Engineer: What does the starting design look like on its target, a winged helix-turn-helix transcriptional regulator from an unclassified Streptomyces?

Target: MTIAKDGPRLRSVQVADELRKELDAGKYVPGKKMPSIKDLAERFDVAEETVKKGLATLREERRIFSVPNRGHFVVDPDSEAGEATAGREDVLELISALRSEVRELNTRVAQLEERIDSGDA

Starting minibinder: SRHRRLIRRLVRLRPGSKYARYYFRRVRRFARRYLGEEDADEAAEDAEEDALSKEELAERLRSILSQLPVFVLEELVEIFEEAVAAN

Predicted starting complex, target first:
């Protein structure tokens, strides 16, 4: 059950491992942009989805971080502010949109709960 | 760590609600936009989520949240605590 179920995941682990080795070796400059997902997919001869999963692992390890609309960047351990402030205007727009969507969803849920209570009575 | 605590707090806000997967869907879409991974496959992901147990959904949410910085997680906590209070 493991090979077919874990096919892209196994290759994504290999992608993550290789990139981690390169990060550890200093191939990528802290604070600088990583190669694009498309470039990495071409380089490793894998689907873009496989690269995305490998990058997700590195993000969870906090070795890289995402900047909306700009790609992935190498974490600089000497700059705590970099991750927190990168692309902040774009992030605040995304947060504002999400807050509105959640408030709208809250309204729809409340309406559904009222109909269930009223309809059942 | 604050990162882990915020993730734990967010995951606890969603499990068990009968509407939890609608809120999770919004978080997933937000994270995809944040990470630059917007896809045409949202319908397929929605279908996969419909089949997940609440434990599987929580684990997927944890994985997504682990990829976001602390300041974003803080904003998400405010949004979803407001949602819980409203319901």
């Amino acid at each position: 059950m493991t090979i077919a179920k874990d096919g892209p995941r196994l290759r994504s682990v290999q992608v993550a491992d290789e990139l981690r080795k390169e990060l550890d070796a200093g191939k990528y400059v802290p604070g600088k942009k990583m190669p694009s997902i498309k470039d990495l997919a071409e380089r490793f001869d894998v689907a873009e989805e496989t690269v995305k999963k490998g990058l997700a692992t590195l993000r969870e390890e906090r070795r890289i971080f995402s900047v909306p609309n700009r790609g992935h960047f190498v974490v600089d351990p000497d700059s705590e502010a970099g991750e927190a402030t990168a692309g902040r205007e774009d992030v605040l727009e995304l947060i504002s949109a999400l807050r509105s969507e959640v408030r709208e969803l809250n309204t729809r849920v409340a309406q559904l709960e009222e109909r269930i209570d009223s309809g059942d009575a | 760590s604050r990162h882990r605590r915020l993730i734990r707090r967010l995951v606890r806000l969603r499990p068990g609600s009968k509407y939890a997967r609608y809120y999770f869907r919004r978080v997933r879409r937000f994270a995809r936009r944040y990470l630059g991974e917007e896809d045409a496959d949202e319908a397929a992901e929605d279908a996969e989520e419909d089949a997940l147990s609440k434990e599987e959904l929580a684990e997927r949410l944890r994985s997504i949240l682990s990829q976001l910085p602390v300041f974003v997680l803080e904003e998400l906590v405010e949004i979803f605590e407001e949602a819980v209070a409203a319901n």

Analyst: Binder helices 2 and 5 lie along a long target helix, covering a largely hydrophobic stripe from V91 to V109. Binder helix 4 and the end of helix 2 meet a more polar patch around target R59, E60 and S66. These structures and all the outcomes come from prediction, with no binding measured.

Engineer: What does Y19→E + F80→K do, in helices 2 and 5?

Analyst: The variant is predicted to bind much more weakly. Y19 packs against target V109 and E113 and hydrogen-bonds to the latter, whereas glutamate brings a like charge close to E113. Lysine loses F80's contact with target V102. Repulsion and lost packing could both contribute, and the starting design remains the template.

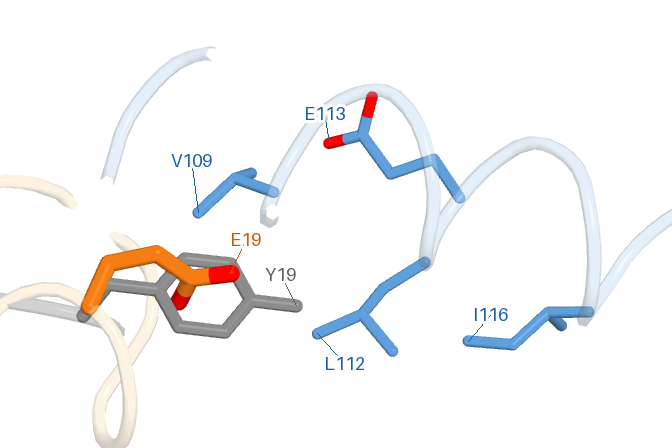
Y19→E near target V109 and E113, with the old side chain gray, the new one orange and target residues blue. In every panel, a dashed line is a polar contact in that particular model; the text counts only contacts that most of the models share.

Engineer: And K18→Y + A83→V, in the same helices?

Analyst: Predicted binding is about the same, so the template stands. Tyrosine gives up K18's salt bridge to target E113, while valine rests against target N106, which alanine only grazes. Either both changes matter little or they offset each other.

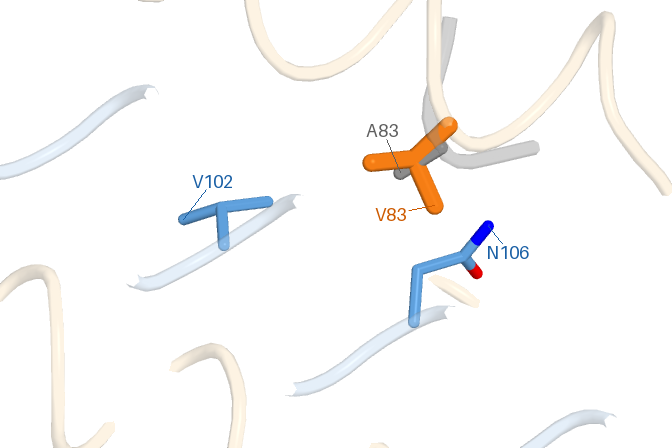
A83→V beside target V102 and N106.

Engineer: How about H3→R in helix 1 + S66→K in helix 4?

Analyst: This pair is predicted to bind more tightly and becomes the template. Arginine trades H3's hydrogen bond to target R62 for packing against it, despite their like charges. Binder K66 lies against target E60, as the serine does, and may suit that acidic neighbor better, though no salt bridge appears. Binder Y19, Y34 and N87 also gain contacts, so the credit is hard to place.

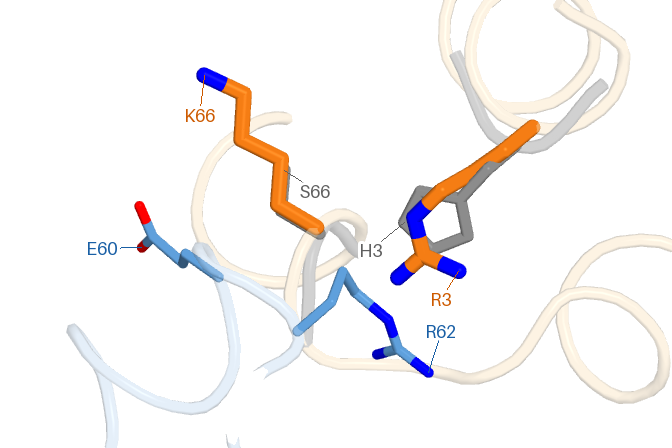
S66→K and H3→R with target E60 and R62.

Engineer: What about R26→V in helix 2 + F80→H?

Analyst: Binding is expected to stay roughly level, and neither is kept. Valine loses R26's salt bridge to target E101 and only brushes the nearby hydrophobic residues. Histidine preserves the packing on target V102, suggesting that another flat ring can stand in for F80.

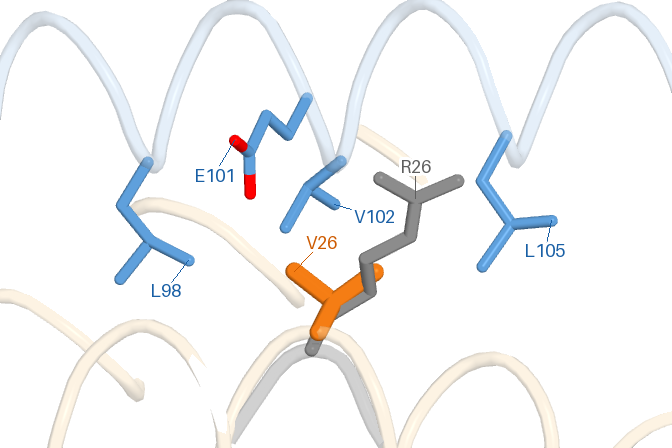
R26→V facing target L98, E101, V102 and L105.

Engineer: Take Y34→W, late in helix 2, + P69→A, in the loop before helix 5.

Analyst: The variant is predicted to bind far more weakly and is dropped. In the template, Y34 fits among target S66, P68, V91 and L94, and P69 touches target E83. The variant has no reliable placement, so its contacts cannot be read. Tryptophan may be too bulky, or the loop may need proline's rigidity.

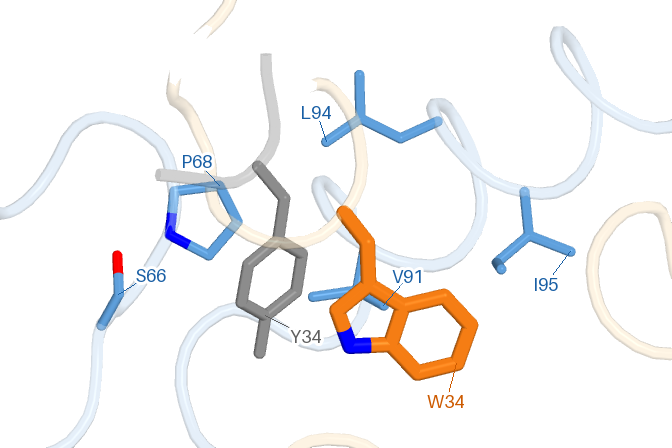
Y34→W laid onto the earlier pose, among target S66, P68, V91 and L94.

Engineer: What happens with two loop substitutions, E37→Y + N87→D?

Analyst: They are predicted to bind much more weakly, leaving the template as it is. E37 packs on target K52 and forms a salt bridge with R59; tyrosine contacts target N69 instead. Aspartate loses N87's hydrogen bond to target N106. That bond also disappears in the R26→V variant without evident cost, which points tentatively to removing the acid from a basic patch.

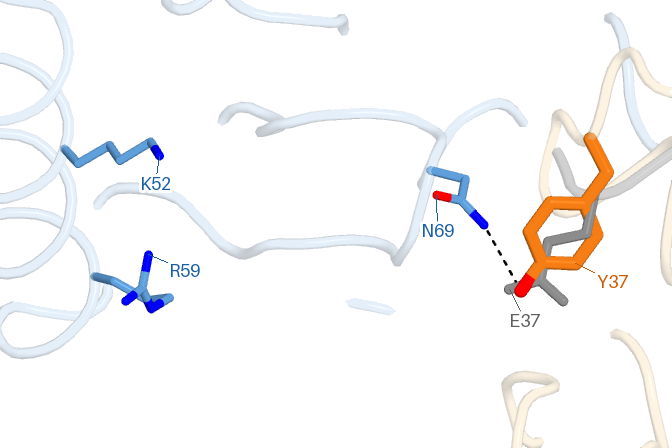
E37→Y with target K52, R59 and N69.

Engineer: And K18→E + Y23→V, both in helix 2?

Analyst: Predicted binding hardly moves, and the template stays. K18's salt bridge to target E113 goes, as do Y23's packing on target V102, L105 and V109 and its hydrogen bond to N106. Binder E78 gains a salt bridge to target R99, but the contacts do not really explain why so much loss is tolerated.

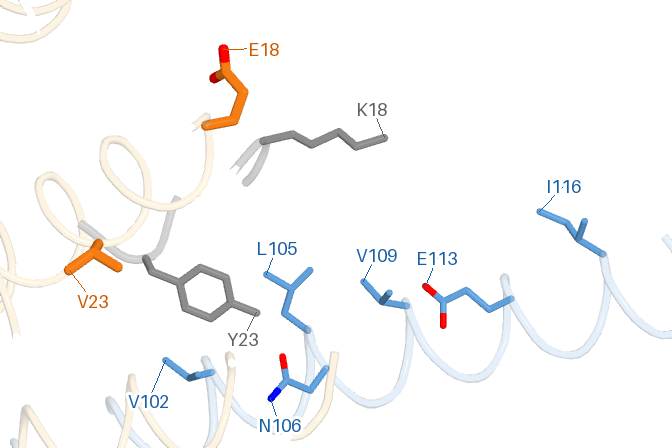
Y23→V and K18→E along target V102, L105, N106, V109 and E113.

Engineer: What of Y34→I + Q67→K, the latter in helix 4?

Analyst: This variant is predicted to bind far more weakly and is set aside. Of Y34's partners, isoleucine retains only target V91. Lysine loses Q67's packing on target A56 and R59 and its hydrogen bond to R59, a residue that could repel it. The binder shifts position, plausibly because two holds on this region weaken together.

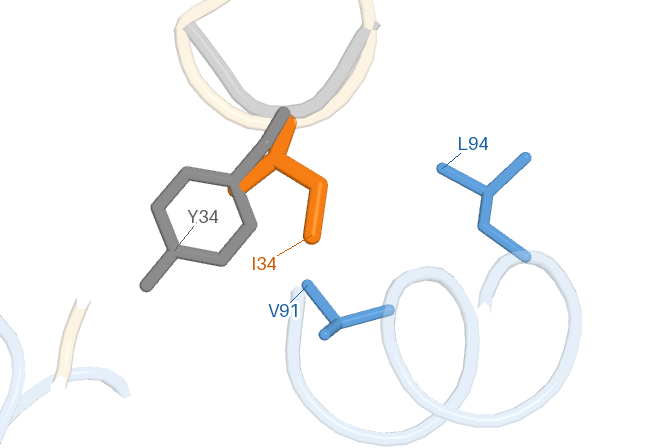
Y34→I near target V91 and L94, with the old binder laid onto the new pose.

Engineer: How does L35→V, at the end of helix 2, + E75→H, in helix 5, fare?

Analyst: It is predicted to bind more tightly, and both substitutions enter the template. Valine keeps L35's contact with target R59 and adds target S66. Histidine still packs on target I95 but gives up E75's salt bridge to R99, and binder E37 loses its bridge to target R59. Better fit may outweigh those charge pairs, though neither substitution is isolated.

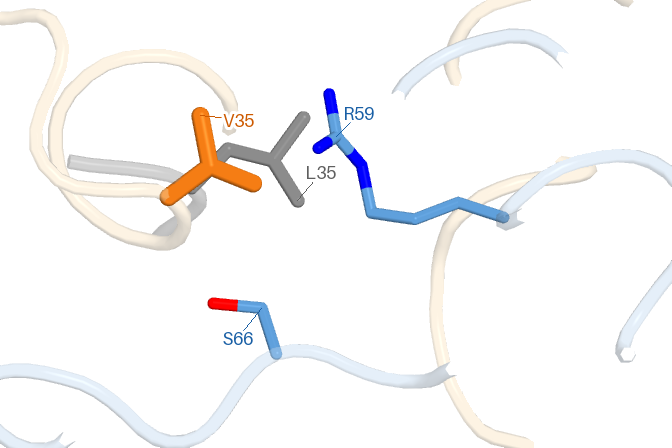
L35→V against target R59 and S66.

Engineer: What about R14→F, in the loop before helix 2, + F71→T, in helix 5?

Analyst: The prediction is for much weaker binding, so neither is kept. Position 14 has no lasting target contact with either side chain. Threonine loses F71's packing on target E83, A84 and V91, and the binder shifts. The lost ring is a visible suspect, but an indirect effect of R14→F on the binder's shape is also possible.

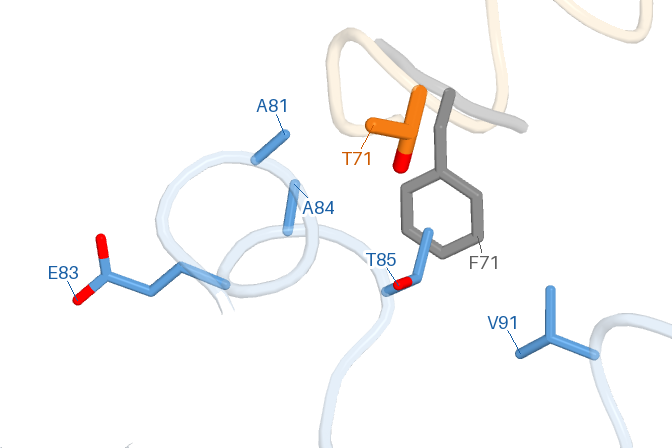
F71→T near target E83, A84 and V91.

Engineer: And R26→L + V35→H, both in helix 2?

Analyst: Together they are predicted to bind more tightly, giving a new template. R26 here packs only on target E101, while leucine also reaches V102 and L105, apparently covering hydrophobic surface that the shorter valine only skims. H35 stays against target R59 and hydrogen-bonds to target S66, as binder Y34 lets go of that serine. Binder E37 regains its salt bridge to R59. Either substitution could supply the gain.

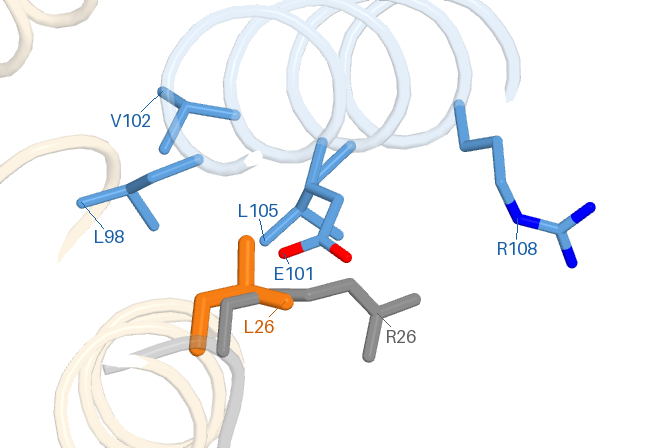
R26→L among target L98, E101, V102 and L105.

Engineer: What do two serines do, Y22→S in helix 2 + F71→S?

Analyst: Binding is predicted to be essentially unchanged, and the template holds. S22 still touches target L105. S71 loses the ring's contacts with target R88 and V91, while binder Y34 and H35 gain packing on target S66. So the F71 ring seems dispensable here, and its loss alone is a doubtful explanation for the threonine variant.

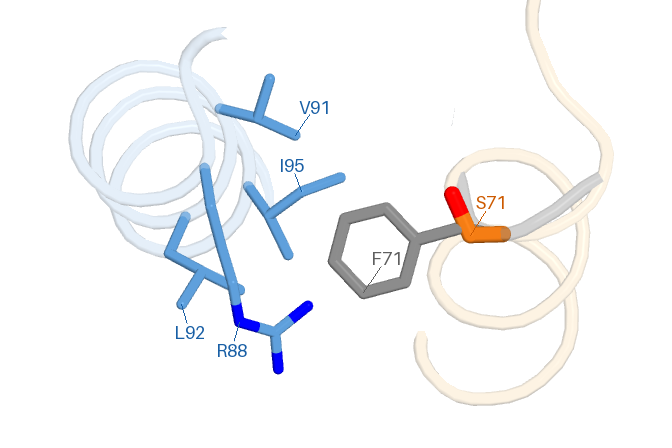
F71→S near target R88, V91, L92 and I95.

Engineer: How about E38→F, in the loop after helix 2, + E78→Q, in helix 5?

Analyst: The variant is expected to bind about as well as the template and is not adopted. E38 only grazes target K52, and phenylalanine finds no stable partner. Position 78 brushes target R99 with either side chain. Both seem too peripheral to matter much.

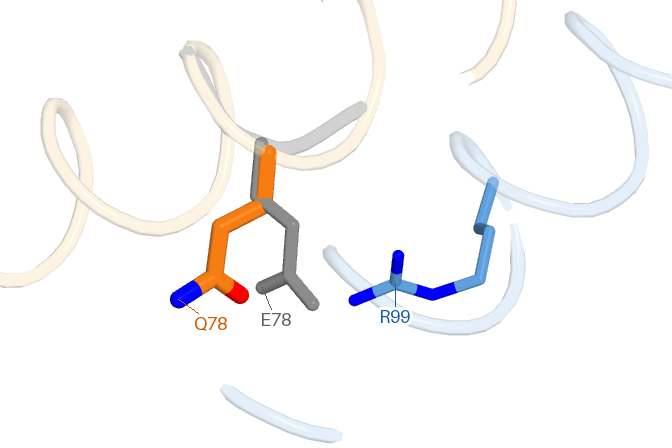
E78→Q beside target R99.

Engineer: And F30→V, in helix 2, + F71→Y?

Analyst: This pair is predicted to bind much more weakly and is dropped. F30 spans target L94, I95 and L98, but valine reaches only I95. Tyrosine keeps target R88 and exchanges V91 for L92, and the binder shifts. Since position 71 tolerates serine, lost hydrophobic coverage at 30 is the likelier cause, although the added hydroxyl could also interfere.

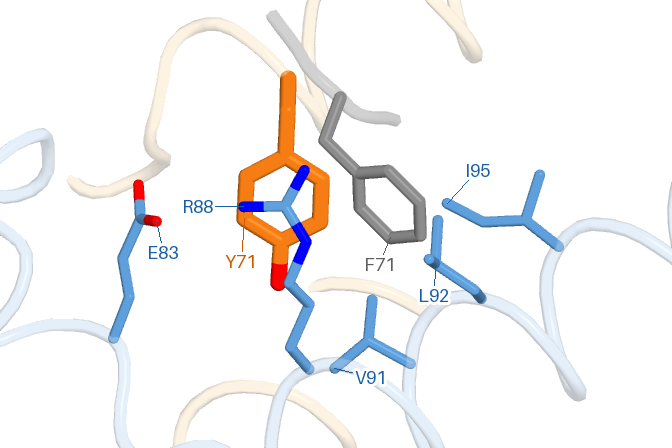
F71→Y among target R88, V91, L92 and I95.

Engineer: What comes of Y34→K + P69→R?

Analyst: Far weaker binding is predicted, and the template is retained. Y34 lies against target P68, V91 and L94, and P69 against target E83, but the variant cannot be placed with confidence. Lysine would bring a charge into a nonpolar niche, and arginine may loosen the loop. Their effects cannot be separated.

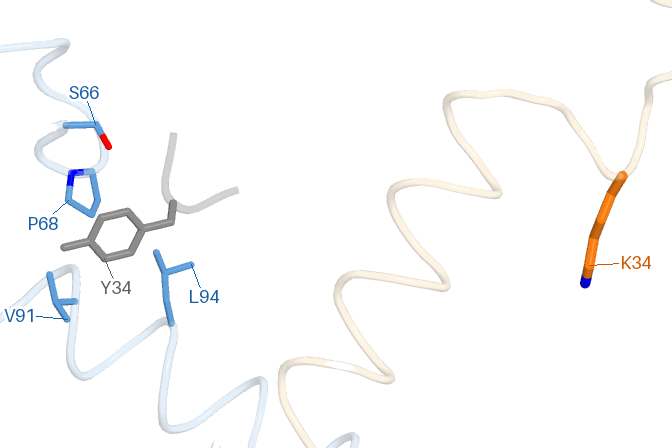
Y34→K laid onto the earlier pose, near target S66, P68, V91 and L94.

Engineer: What about E37→R + H75→Q?

Analyst: The variant is predicted to bind far more weakly, so it is not carried forward. Arginine abandons E37's partners, target K52 and R59, and pairs with target E61, close to the like charge of target R20. Glutamine keeps the packing on target I95 and adds a hydrogen bond to R99. That looks benign, making the charge reversal the more probable cause.

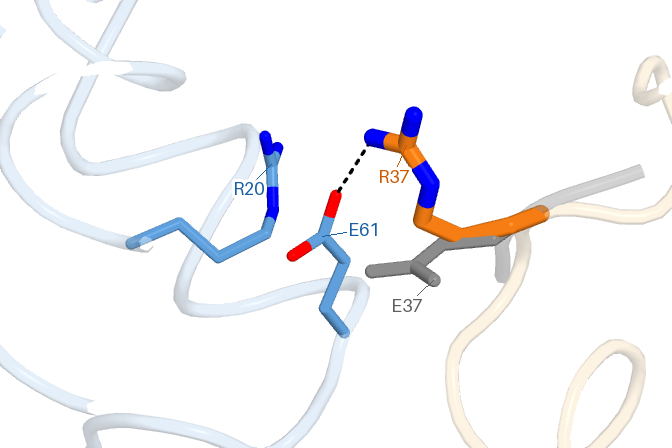
E37→R near target R20 and E61, with the old binder laid onto the new pose.

Engineer: And Q67→N + F80→R?

Analyst: They are predicted to bind much more weakly, and the template is unchanged. Asparagine, one carbon shorter, loses Q67's packing on target A56, R59 and E60 and its hydrogen bond to R59. Arginine, like lysine earlier, fails to hold F80's contact with target V102, and binder Y23 loses contacts nearby. Either substitution could be responsible.

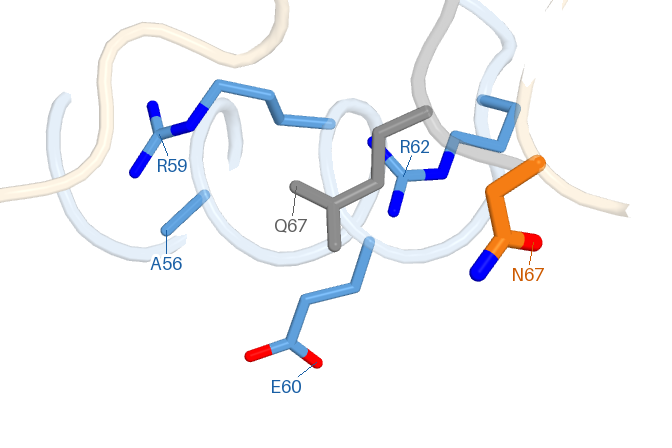
Q67→N with target A56, R59, E60 and R62.

Engineer: Which design comes out best overall?

Analyst: The one carrying H3→R + R26→L + L35→H + S66→K + E75→H. It is predicted to bind much more tightly than the start, with a confidently modelled interface.

Final design: SRRRRLIRRLVRLRPGSKYARYYFRLVRRFARRYHGEEDADEAAEDAEEDALSKEELAERLRSILKQLPVFVLEHLVEIFEEAVAAN

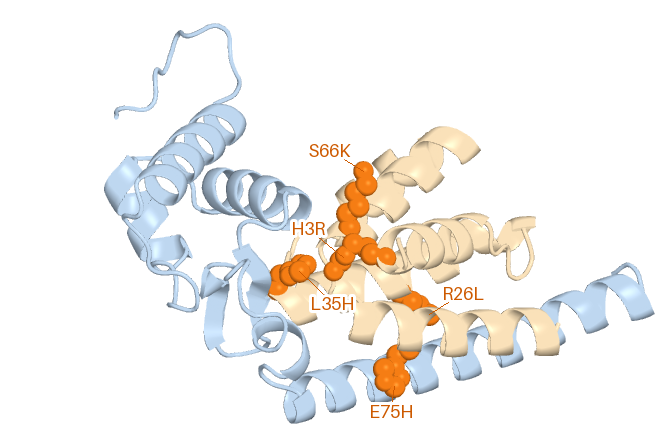
The final complex, with the target pale blue, the binder pale orange and side chains that differ from the start as orange spheres.

Engineer: So what does this target want from a binder?

Analyst: The predictions favor hydrophobic coverage of its long helix, with the caution that every substitution comes paired with another. That means leucine at binder 26 against target V102 and L105, phenylalanine at 30 over L94, I95 and L98, tyrosine at 34 between P68 and V91, and a ring at 80 on V102. At the polar patch, they favor binder E37 by target K52 and R59, Q67 reaching R59, and H35 bonding to target S66. Binder R3, K66 and H75 accompany predicted gains, and P69 is best left in place.

They disfavor shrinking F30, replacing Y34, E37 or Q67, a long basic side chain at 80, and probably an acid at 19 beside target E113. Binder positions 18, 22, 23, 38 and 78 look more forgiving, while 71 gives mixed results. Salt bridges along the target's long helix appear less important than side chains that fit its hydrophobic stripe.